Side-chain swaps in a minibinder for an archease domain-containing protein

The target is an archease domain-containing protein from Ignavibacteria.

Target sequence: MSWEYNFLDHTADIAVDIKADTLDELFMASAYSWRDYISDDDNSFSSEKHLLDLSENNLEVLLVSFLSELNFLYQSESWMMDKVNSLIITEKNDSWNLNAEILGQSFNRKEMNLKTEIKAITYHQMEIKEQQGRFSTRIVFDI

Starting binder sequence: MSEAVRNALDNLRKVADEGDSDEEFSRQMFQLAARQFMRAARPEGASVEEVEEMVADIAERAEGFREDLEEAVEAFARQ

Co-folded model of the target and the binder:
């Protein structure tokens, strides 16, 4: 009898379910889920500020834009967010806006003990729902 | 190219492949992914010609996003 085997090489994705009382808190929790996934390091004394002012015509696109900004700072500028100091989501006319102050610090990749990297934030299975004044969504990270 | 640029380009390709250019949401996601790719490429000194070459396959297989892609390349060239 001849024999064979096949490995199925999945794109490994990580999904996280977020629930929150407000949109602001939904976005904050989403940022912390990203932060928790990329590193176990505790940088409670991080003091470098980044101010974010993001606008999109769709709320889910805004969430992807926000998380992608965090991931870009991490991957391309070696700056890691540790805390969301303030975050406000507003809707006006046909636009959604995020204003946030985030705290973090620059890091040296050779000195960081990083868990893994997120290649991209996806919109897979993302649907921000409001039910009885509570918000929820799923976020799928492409790793 | 760097890992960051490769990841951003791969994501742009996936958004183009999985999206429906007739849907507003898909076009908005493509526009965002294109901006993120261009933003990753700029600090590495990519020329407009190099960017065009990197995304040439997207223009060929995702014709519905061609106008959005051309706009992103034009925006890259202006900066």
């Amino acid at each position: 009898m001849s024999w064979e085997y096949n490995f199925l090489d999945h794109t490994a994705d990580i999904a996280v379910d977020i629930k929150a009382d407000t949109l602001d808190e939904l976005f904050m929790a989403s940022a912390y889920s990203w932060r928790d996934y990329i590193s176990d390091d505790d940088n409670s004394f991080s003091s470098e500020k980044h101010l974010l002012d993001l606008s999109e015509n769709n709320l889910e696109v805004l969430l992807v834009s926000f998380l992608s900004e965090l991931n870009f700072l991490y991957q391309s500028e070696s700056w890691m967010m540790d805390k969301v100091n303030s975050l406000i989501i507003t809707e006006k006319n046909d636009s959604w806006n995020l204003n946030a102050e985030i705290l973090g610090q620059s890091f040296n990749r050779k000195e960081m003990n990083l868990k893994t990297e997120i290649k991209a934030i996806t919109y897979h299975q993302m649907e921000i729902k409001e039910q009885q004044g509570r918000f929820s969504t799923r976020i799928v990270f492409d790793i | 190219m760097s890992e960051a640029v490769r990841n951003a380009l791969d994501n742009l390709r996936k958004v183009a492949d999985e999206g429906d250019s007739d849907e507003e949401f898909s076009r908005q996601m493509f526009q965002l992914a294109a901006r993120q790719f261009m933003r990753a490429a700029r600090p590495e000194g990519a020329s407009v010609e190099e960017v065009e070459e990197m995304v040439a396959d997207i223009a060929e297989r995702a014709e519905g996003f061609r106008e959005d892609l051309e706009e992103a390349v034009e925006a890259f060239a202006r900066q």

All structures and binding outcomes here are computer predictions, not measurements.

What is the predicted effect on binding of threonine in place of the binder's Phe25 and methionine in place of its Arg39?

Decline. Both sit in the binder's second helix. Phe25 rests against the target's Asn58, Glu60, Val61 and Tyr123, whereas the small threonine only hydrogen-bonds to Asn58. Methionine keeps Arg39's contact with the target's Phe72 but, being uncharged, gives up the salt bridge to Glu69. The binder's Glu18 also loses its hydrogen bond to the target's His124. Either swap could be responsible, and the starting design remains the current lead.

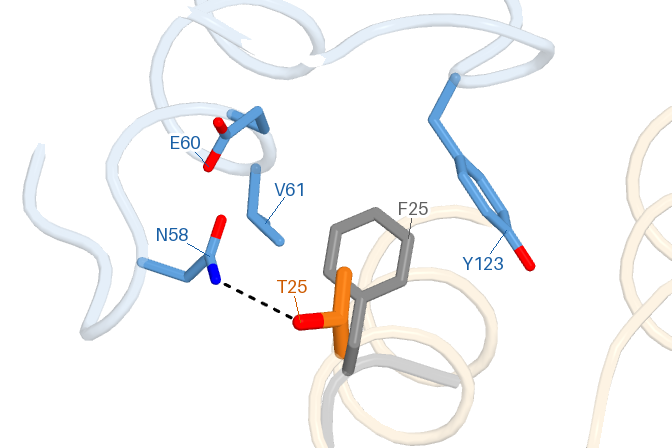
Threonine in place of Phe25 near the target's Asn58, Glu60, Val61 and Tyr123, with the old side chain gray, the new one orange and target residues blue. Each close-up shows one of several predicted models, with close polar atoms joined by dashes; the text goes by what most predictions agree on, which may be fewer bonds.

Is the variant with phenylalanine in place of the binder's Pro43 predicted to improve on the current lead?

Yes, an improvement. The proline, in the second helix, has no lasting contact with the target. Phenylalanine reaches the target's Phe72, Ser76 and Glu77, probably helping by covering an unused stretch of helical surface and bringing two aromatic rings together. This variant becomes the current lead.

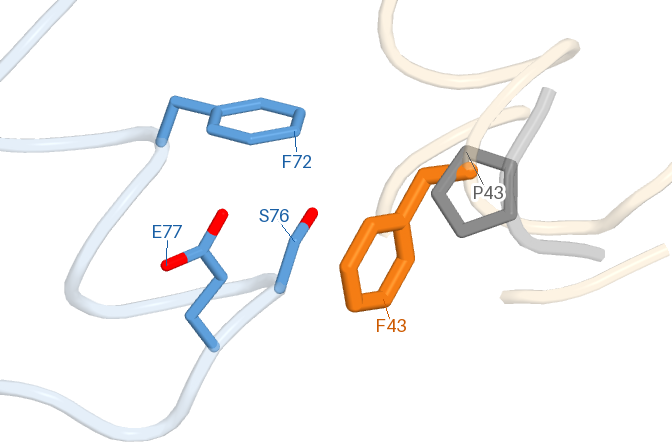
Phenylalanine in place of Pro43, with the target's Phe72, Ser76 and Glu77.

Is tyrosine in place of the binder's Lys14, with lysine in place of its Arg35, a predicted gain, a loss or neutral for binding?

A loss. Lys14, in the first helix, forms a salt bridge with the target's Asp142, while tyrosine only grazes the target's His124. In the second helix, Lys35 preserves arginine's salt bridge to the target's Glu56. Nearby, the binder's Gln28 gains contact with the target's Asn57, and its Phe25 loses contact with Glu60. The missing charge at position 14 is a plausible cause, though the pairing leaves that unproven. Neither swap is kept.

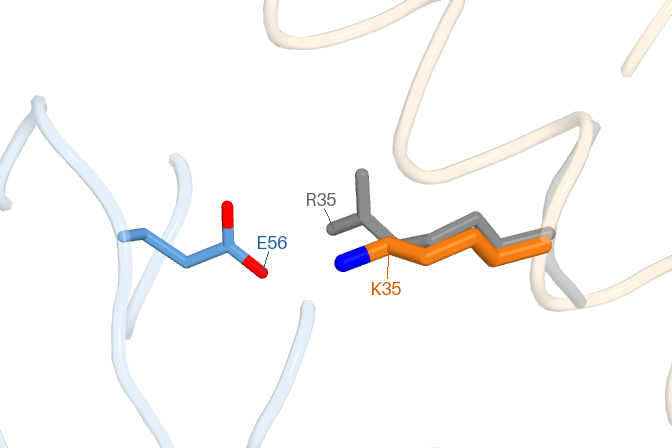
Lysine in place of Arg35, with the target's Glu56.

Is binding expected to be worse or better with histidine in place of the binder's Gln36?

Much worse. Gln36, in the second helix, hydrogen-bonds to the target's Ser68. Histidine still touches that serine but makes no such bond. Its rigid ring may be unable to aim a polar atom where the amide does, which would be costly in the middle of the interface. Glutamine stays.

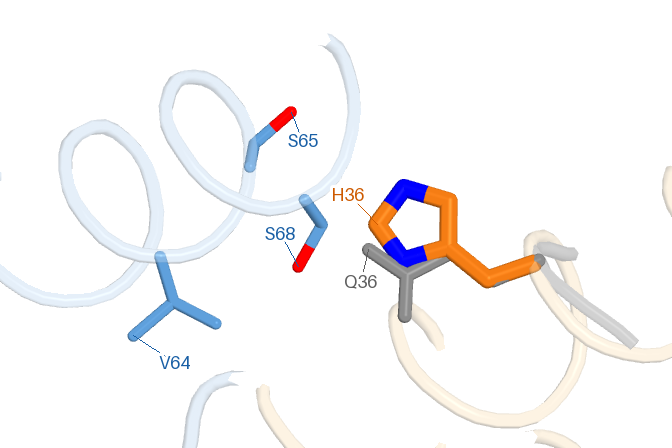
Histidine in place of Gln36, with the target's Val64, Ser65 and Ser68.

What verdict describes the modelled effect of threonine in place of the binder's Lys14 and alanine in place of its Val15?

Decline. These neighbours lie in the first helix. Threonine is short and neutral, and the salt bridge to the target's Asp142 disappears with nothing to replace it. Valine lies against the target's Tyr123, a ring that the smaller alanine hardly reaches. Both losses may matter, and the current lead is unchanged.

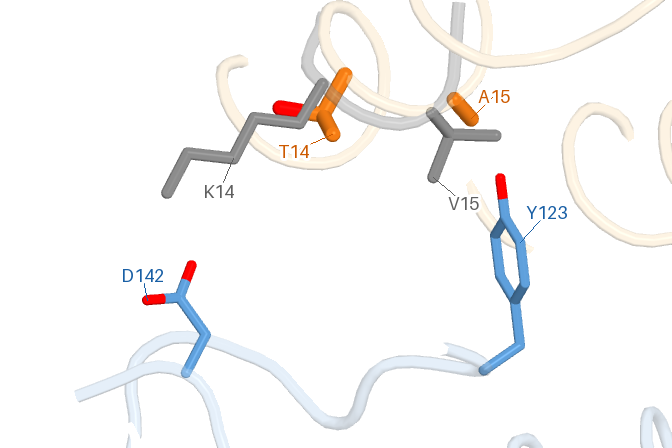
Threonine in place of Lys14 and alanine in place of Val15, with the target's Tyr123 and Asp142.

Would isoleucine in place of the binder's Glu3, with aspartate in place of its Glu18, be a predicted improvement on the current lead?

No, roughly equal. Both positions belong to the first helix. Glu3 sits near the target's like-charged Glu117, and isoleucine removes that possible repulsion without forming a stable contact. In the current lead's model, Glu18 only skims the target's Tyr123 and His124, and the shorter aspartate skims just Tyr123. These contacts seem marginal, although small opposing effects could cancel. The swaps are not carried forward.

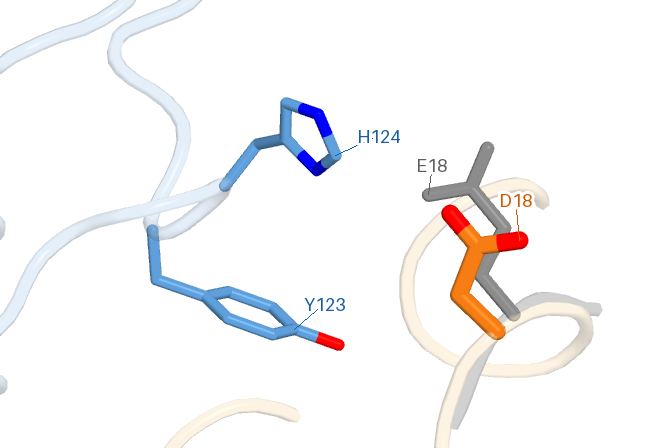
Aspartate in place of Glu18, with the target's Tyr123 and His124.

Does proline in place of the binder's Met29, with glutamine in place of its Arg39, count as a gain, a loss or neutral for predicted binding?

A large loss. Met29 stretches from the second helix across the target's Val61, Val64 and Tyr123, and proline no longer reaches Val64. The binder's Phe25 also comes away from the target's Glu60, Val61 and Tyr123, suggesting that proline, which lacks a backbone amide hydrogen, disturbs the helix. Gln39 still meets the target's Phe72 but has a hydrogen bond to Glu69 instead of a salt bridge, so it may share the blame. Both swaps are dropped.

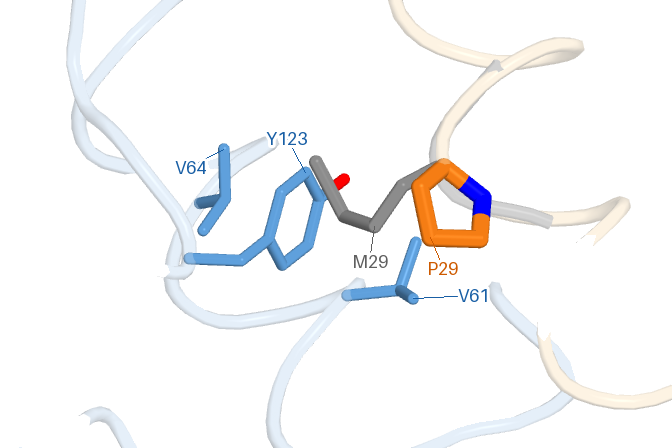
Proline in place of Met29, with the target's Val61, Val64 and Tyr123.

With leucine in place of the binder's Ala40, is predicted binding worse or better?

Worse. This second-helix alanine just brushes the target's Phe72, and leucine presses more fully against it. The contacts alone do not explain the decline. One possibility is crowding, since the binder's Arg39 and Phe43 already meet the same ring. Alanine is retained.

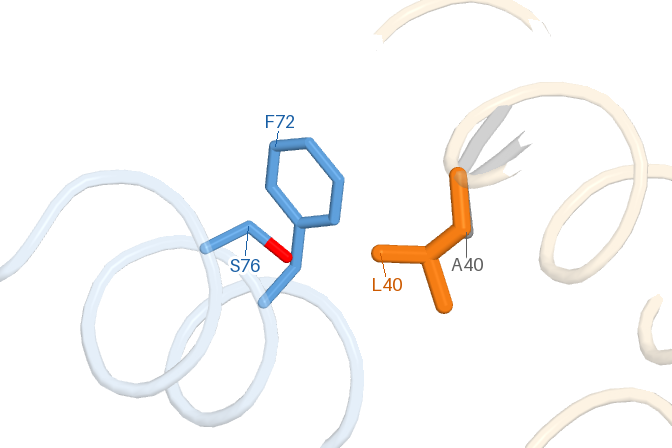
Leucine in place of Ala40, with the target's Phe72 and Ser76.

What is predicted for binding with alanine in place of the binder's Arg35 and isoleucine in place of its Arg39?

Decline, and a steep one. These arginines, a turn apart on the second helix, form salt bridges with the target's Glu56 and Glu69, respectively. Alanine makes no lasting contact, and isoleucine keeps only the contact with the target's Phe72. This acidic surface appears to favor positive partners, though each arginine's share is unknown. The current lead keeps both.

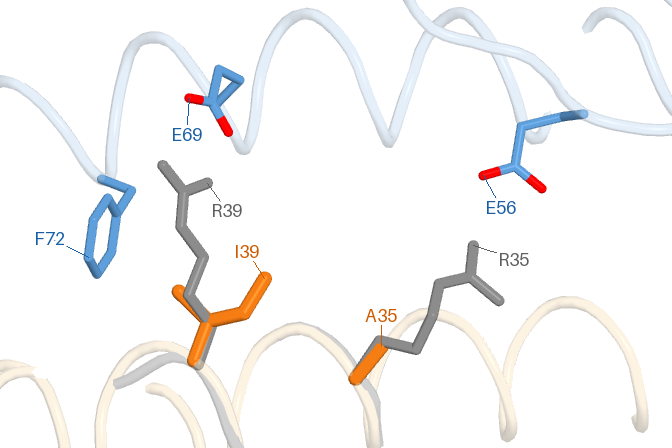
Isoleucine in place of Arg39 and alanine in place of Arg35, with the target's Glu56, Glu69 and Phe72.

Is arginine in place of the binder's Lys14 expected to make an improvement on the current lead?

No, about the same. Arginine forms the salt bridge to the target's Asp142 just as lysine does. Together with the tyrosine and threonine variants, this suggests that positive charge matters more here than the exact shape carrying it. Lysine stays.

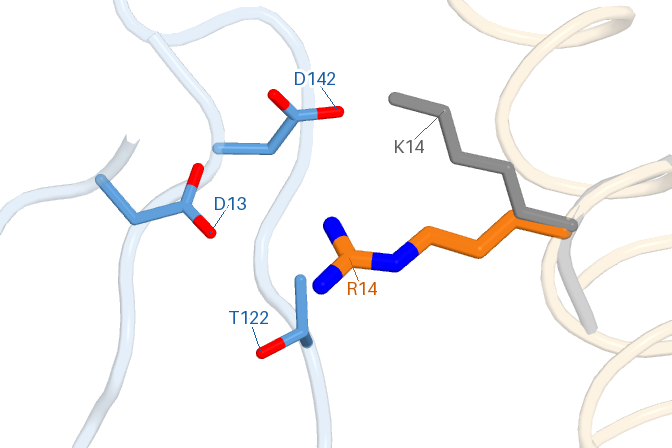
Arginine in place of Lys14, with the target's Asp13, Thr122 and Asp142.

Gain, loss or neutral: what is the prediction for tyrosine in place of the binder's Glu3 and aspartate in place of its Val15?

Loss. Tyrosine removes the like-charge pairing with the target's Glu117 but makes only glancing contact with Gln75, Glu117 and Lys119. Aspartate trades valine's snug fit against the target's Tyr123 for a faint touch. A carboxylate is a poor partner for an aromatic face, making it the likelier culprit, though it is not tested alone. Neither swap is adopted.

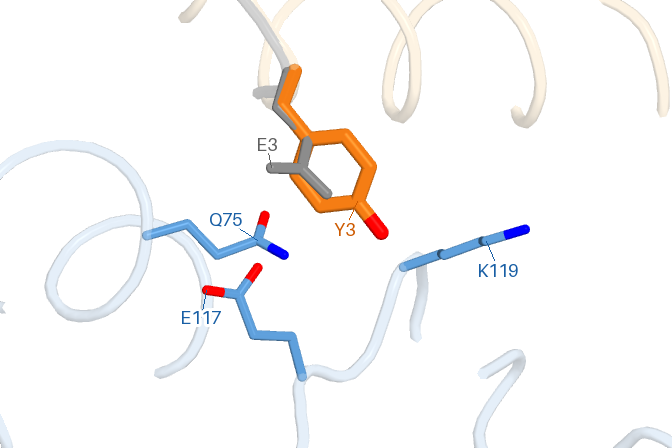
Tyrosine in place of Glu3, with the target's Gln75, Glu117 and Lys119.

Is modelled binding worse or better with alanine in place of the binder's Val15 and tryptophan in place of its Phe43?

Worse. Alanine again all but loses the target's Tyr123. Tryptophan keeps phenylalanine's contacts with the target's Phe72, Ser76 and Glu77 and adds a hydrogen bond to the Ser76 backbone. Every variant that replaces Val15 fares worse, which points toward the alanine, but tryptophan's own effect remains unknown. The current lead stands.

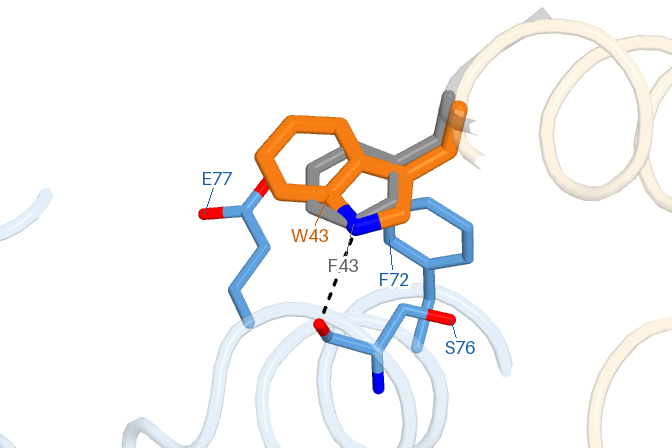
Tryptophan in place of Phe43, with the target's Phe72, Ser76 and Glu77.

What verdict sums up the predicted effect of leucine in place of the binder's Phe25 and asparagine in place of its Gln36?

Improvement. Leucine only grazes the target's Asn58 and Val61, giving up phenylalanine's broader contact, while the binder's Met29 gains contact with the target's Glu60. Asparagine preserves the hydrogen bond to the target's Ser68 with a shorter amide side chain. The contacts do not clearly explain the gain. The smaller residues may let the second helix settle more comfortably, but neither can be credited alone. Both join Phe43 in the current lead.

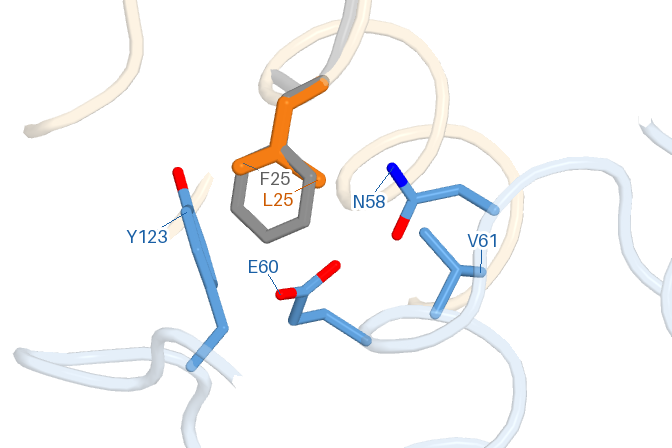
Leucine in place of Phe25, with the target's Asn58, Glu60, Val61 and Tyr123.

Does the prediction put phenylalanine in place of the binder's Ala4 ahead of the current lead?

No, roughly level. Alanine, early in the first helix, lightly touches the target's Gln75 and Ser76. Phenylalanine lies against both and reaches Phe72, yet the added contact brings no clear benefit, perhaps because it falls at the rim of the site. Alanine remains.

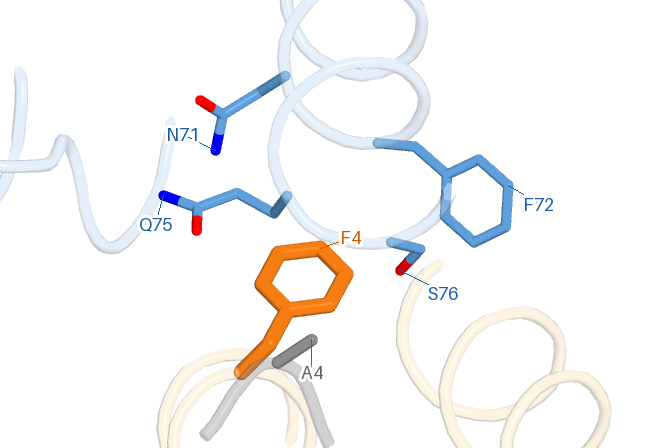
Phenylalanine in place of Ala4, with the target's Asn71, Phe72, Gln75 and Ser76.

Is phenylalanine in place of the binder's Glu18, with tryptophan in place of its Ser26, a computed gain, a loss or neutral for binding?

A loss. In this lead, Glu18 hydrogen-bonds to the target's His124, whereas phenylalanine finds no stable partner. On the second helix, tryptophan turns serine's slight contact with the target's Tyr123 into a substantial one. The binder's Gln28 also gains contact with the target's Asn57 and a hydrogen bond to the Asn58 backbone. The lost His124 bond or the bulk of tryptophan may outweigh these additions. Neither swap is kept.

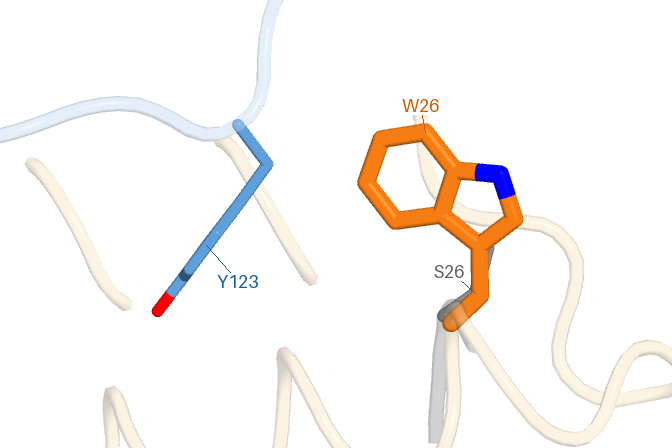
Tryptophan in place of Ser26, with the target's Tyr123.

Is binding predicted to be worse or better with serine in place of the binder's Leu32?

Worse. Leu32, in the second helix, nestles against the target's Val61, Val64 and Ser65, while serine offers only a hydrogen bond to Ser65. The binder's Leu25 moves closer to the target's Asn58, but its Met29 loses contact with Glu60, Val61 and Val64. Leucine thus seems both to cover the valines and to hold its neighbour in position, and it stays.

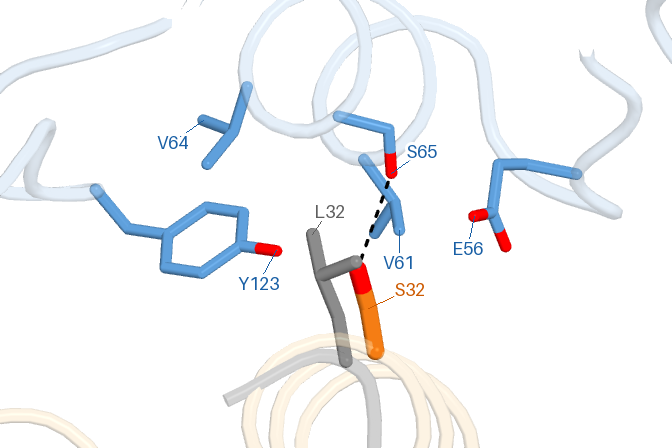
Serine in place of Leu32, with the target's Glu56, Val61, Val64, Ser65 and Tyr123.

Which design comes out best overall?

The one with leucine in place of Phe25, asparagine in place of Gln36 and phenylalanine in place of Pro43. It is predicted to bind better than the starting design, and its interface is modelled with confidence.

Final binder sequence: MSEAVRNALDNLRKVADEGDSDEELSRQMFQLAARNFMRAARFEGASVEEVEEMVADIAERAEGFREDLEEAVEAFARQ

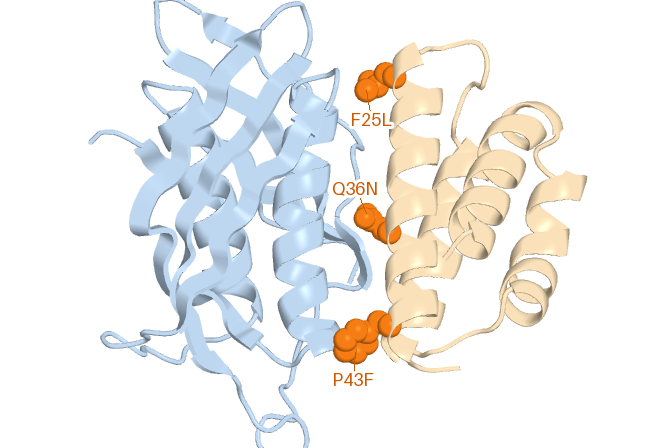
The final complex, with the target pale blue, the binder pale orange and the side chains that differ from the start as orange spheres.

What does this target want from a binder?

Along the binder's second helix, the predictions favor hydrophobic Met29 and Leu32 over the target's Val61 and Val64, an amide at position 36 bonding to Ser68, and phenylalanine at 43 against Phe72, Ser76 and Glu77. They also favor positive side chains at 35 and 39, facing the target's Glu56 and Glu69. Leucine suits position 25, at least alongside Asn36.

On the binder's first helix, they favor lysine or arginine at 14 for the target's Asp142, valine at 15 against Tyr123, and possibly glutamate at 18 for His124. The binder's Asn7 and Asn11 touch the target's Lys119 and Ala120, but no swap tests them.

The predictions discourage histidine at binder position 36, serine at 32 and leucine at 40. On the less direct evidence of paired swaps, they also discourage removing the salt bridges, placing proline at 29, and putting a smaller or charged residue at 15. Extra contact alone is no guarantee of better predicted binding.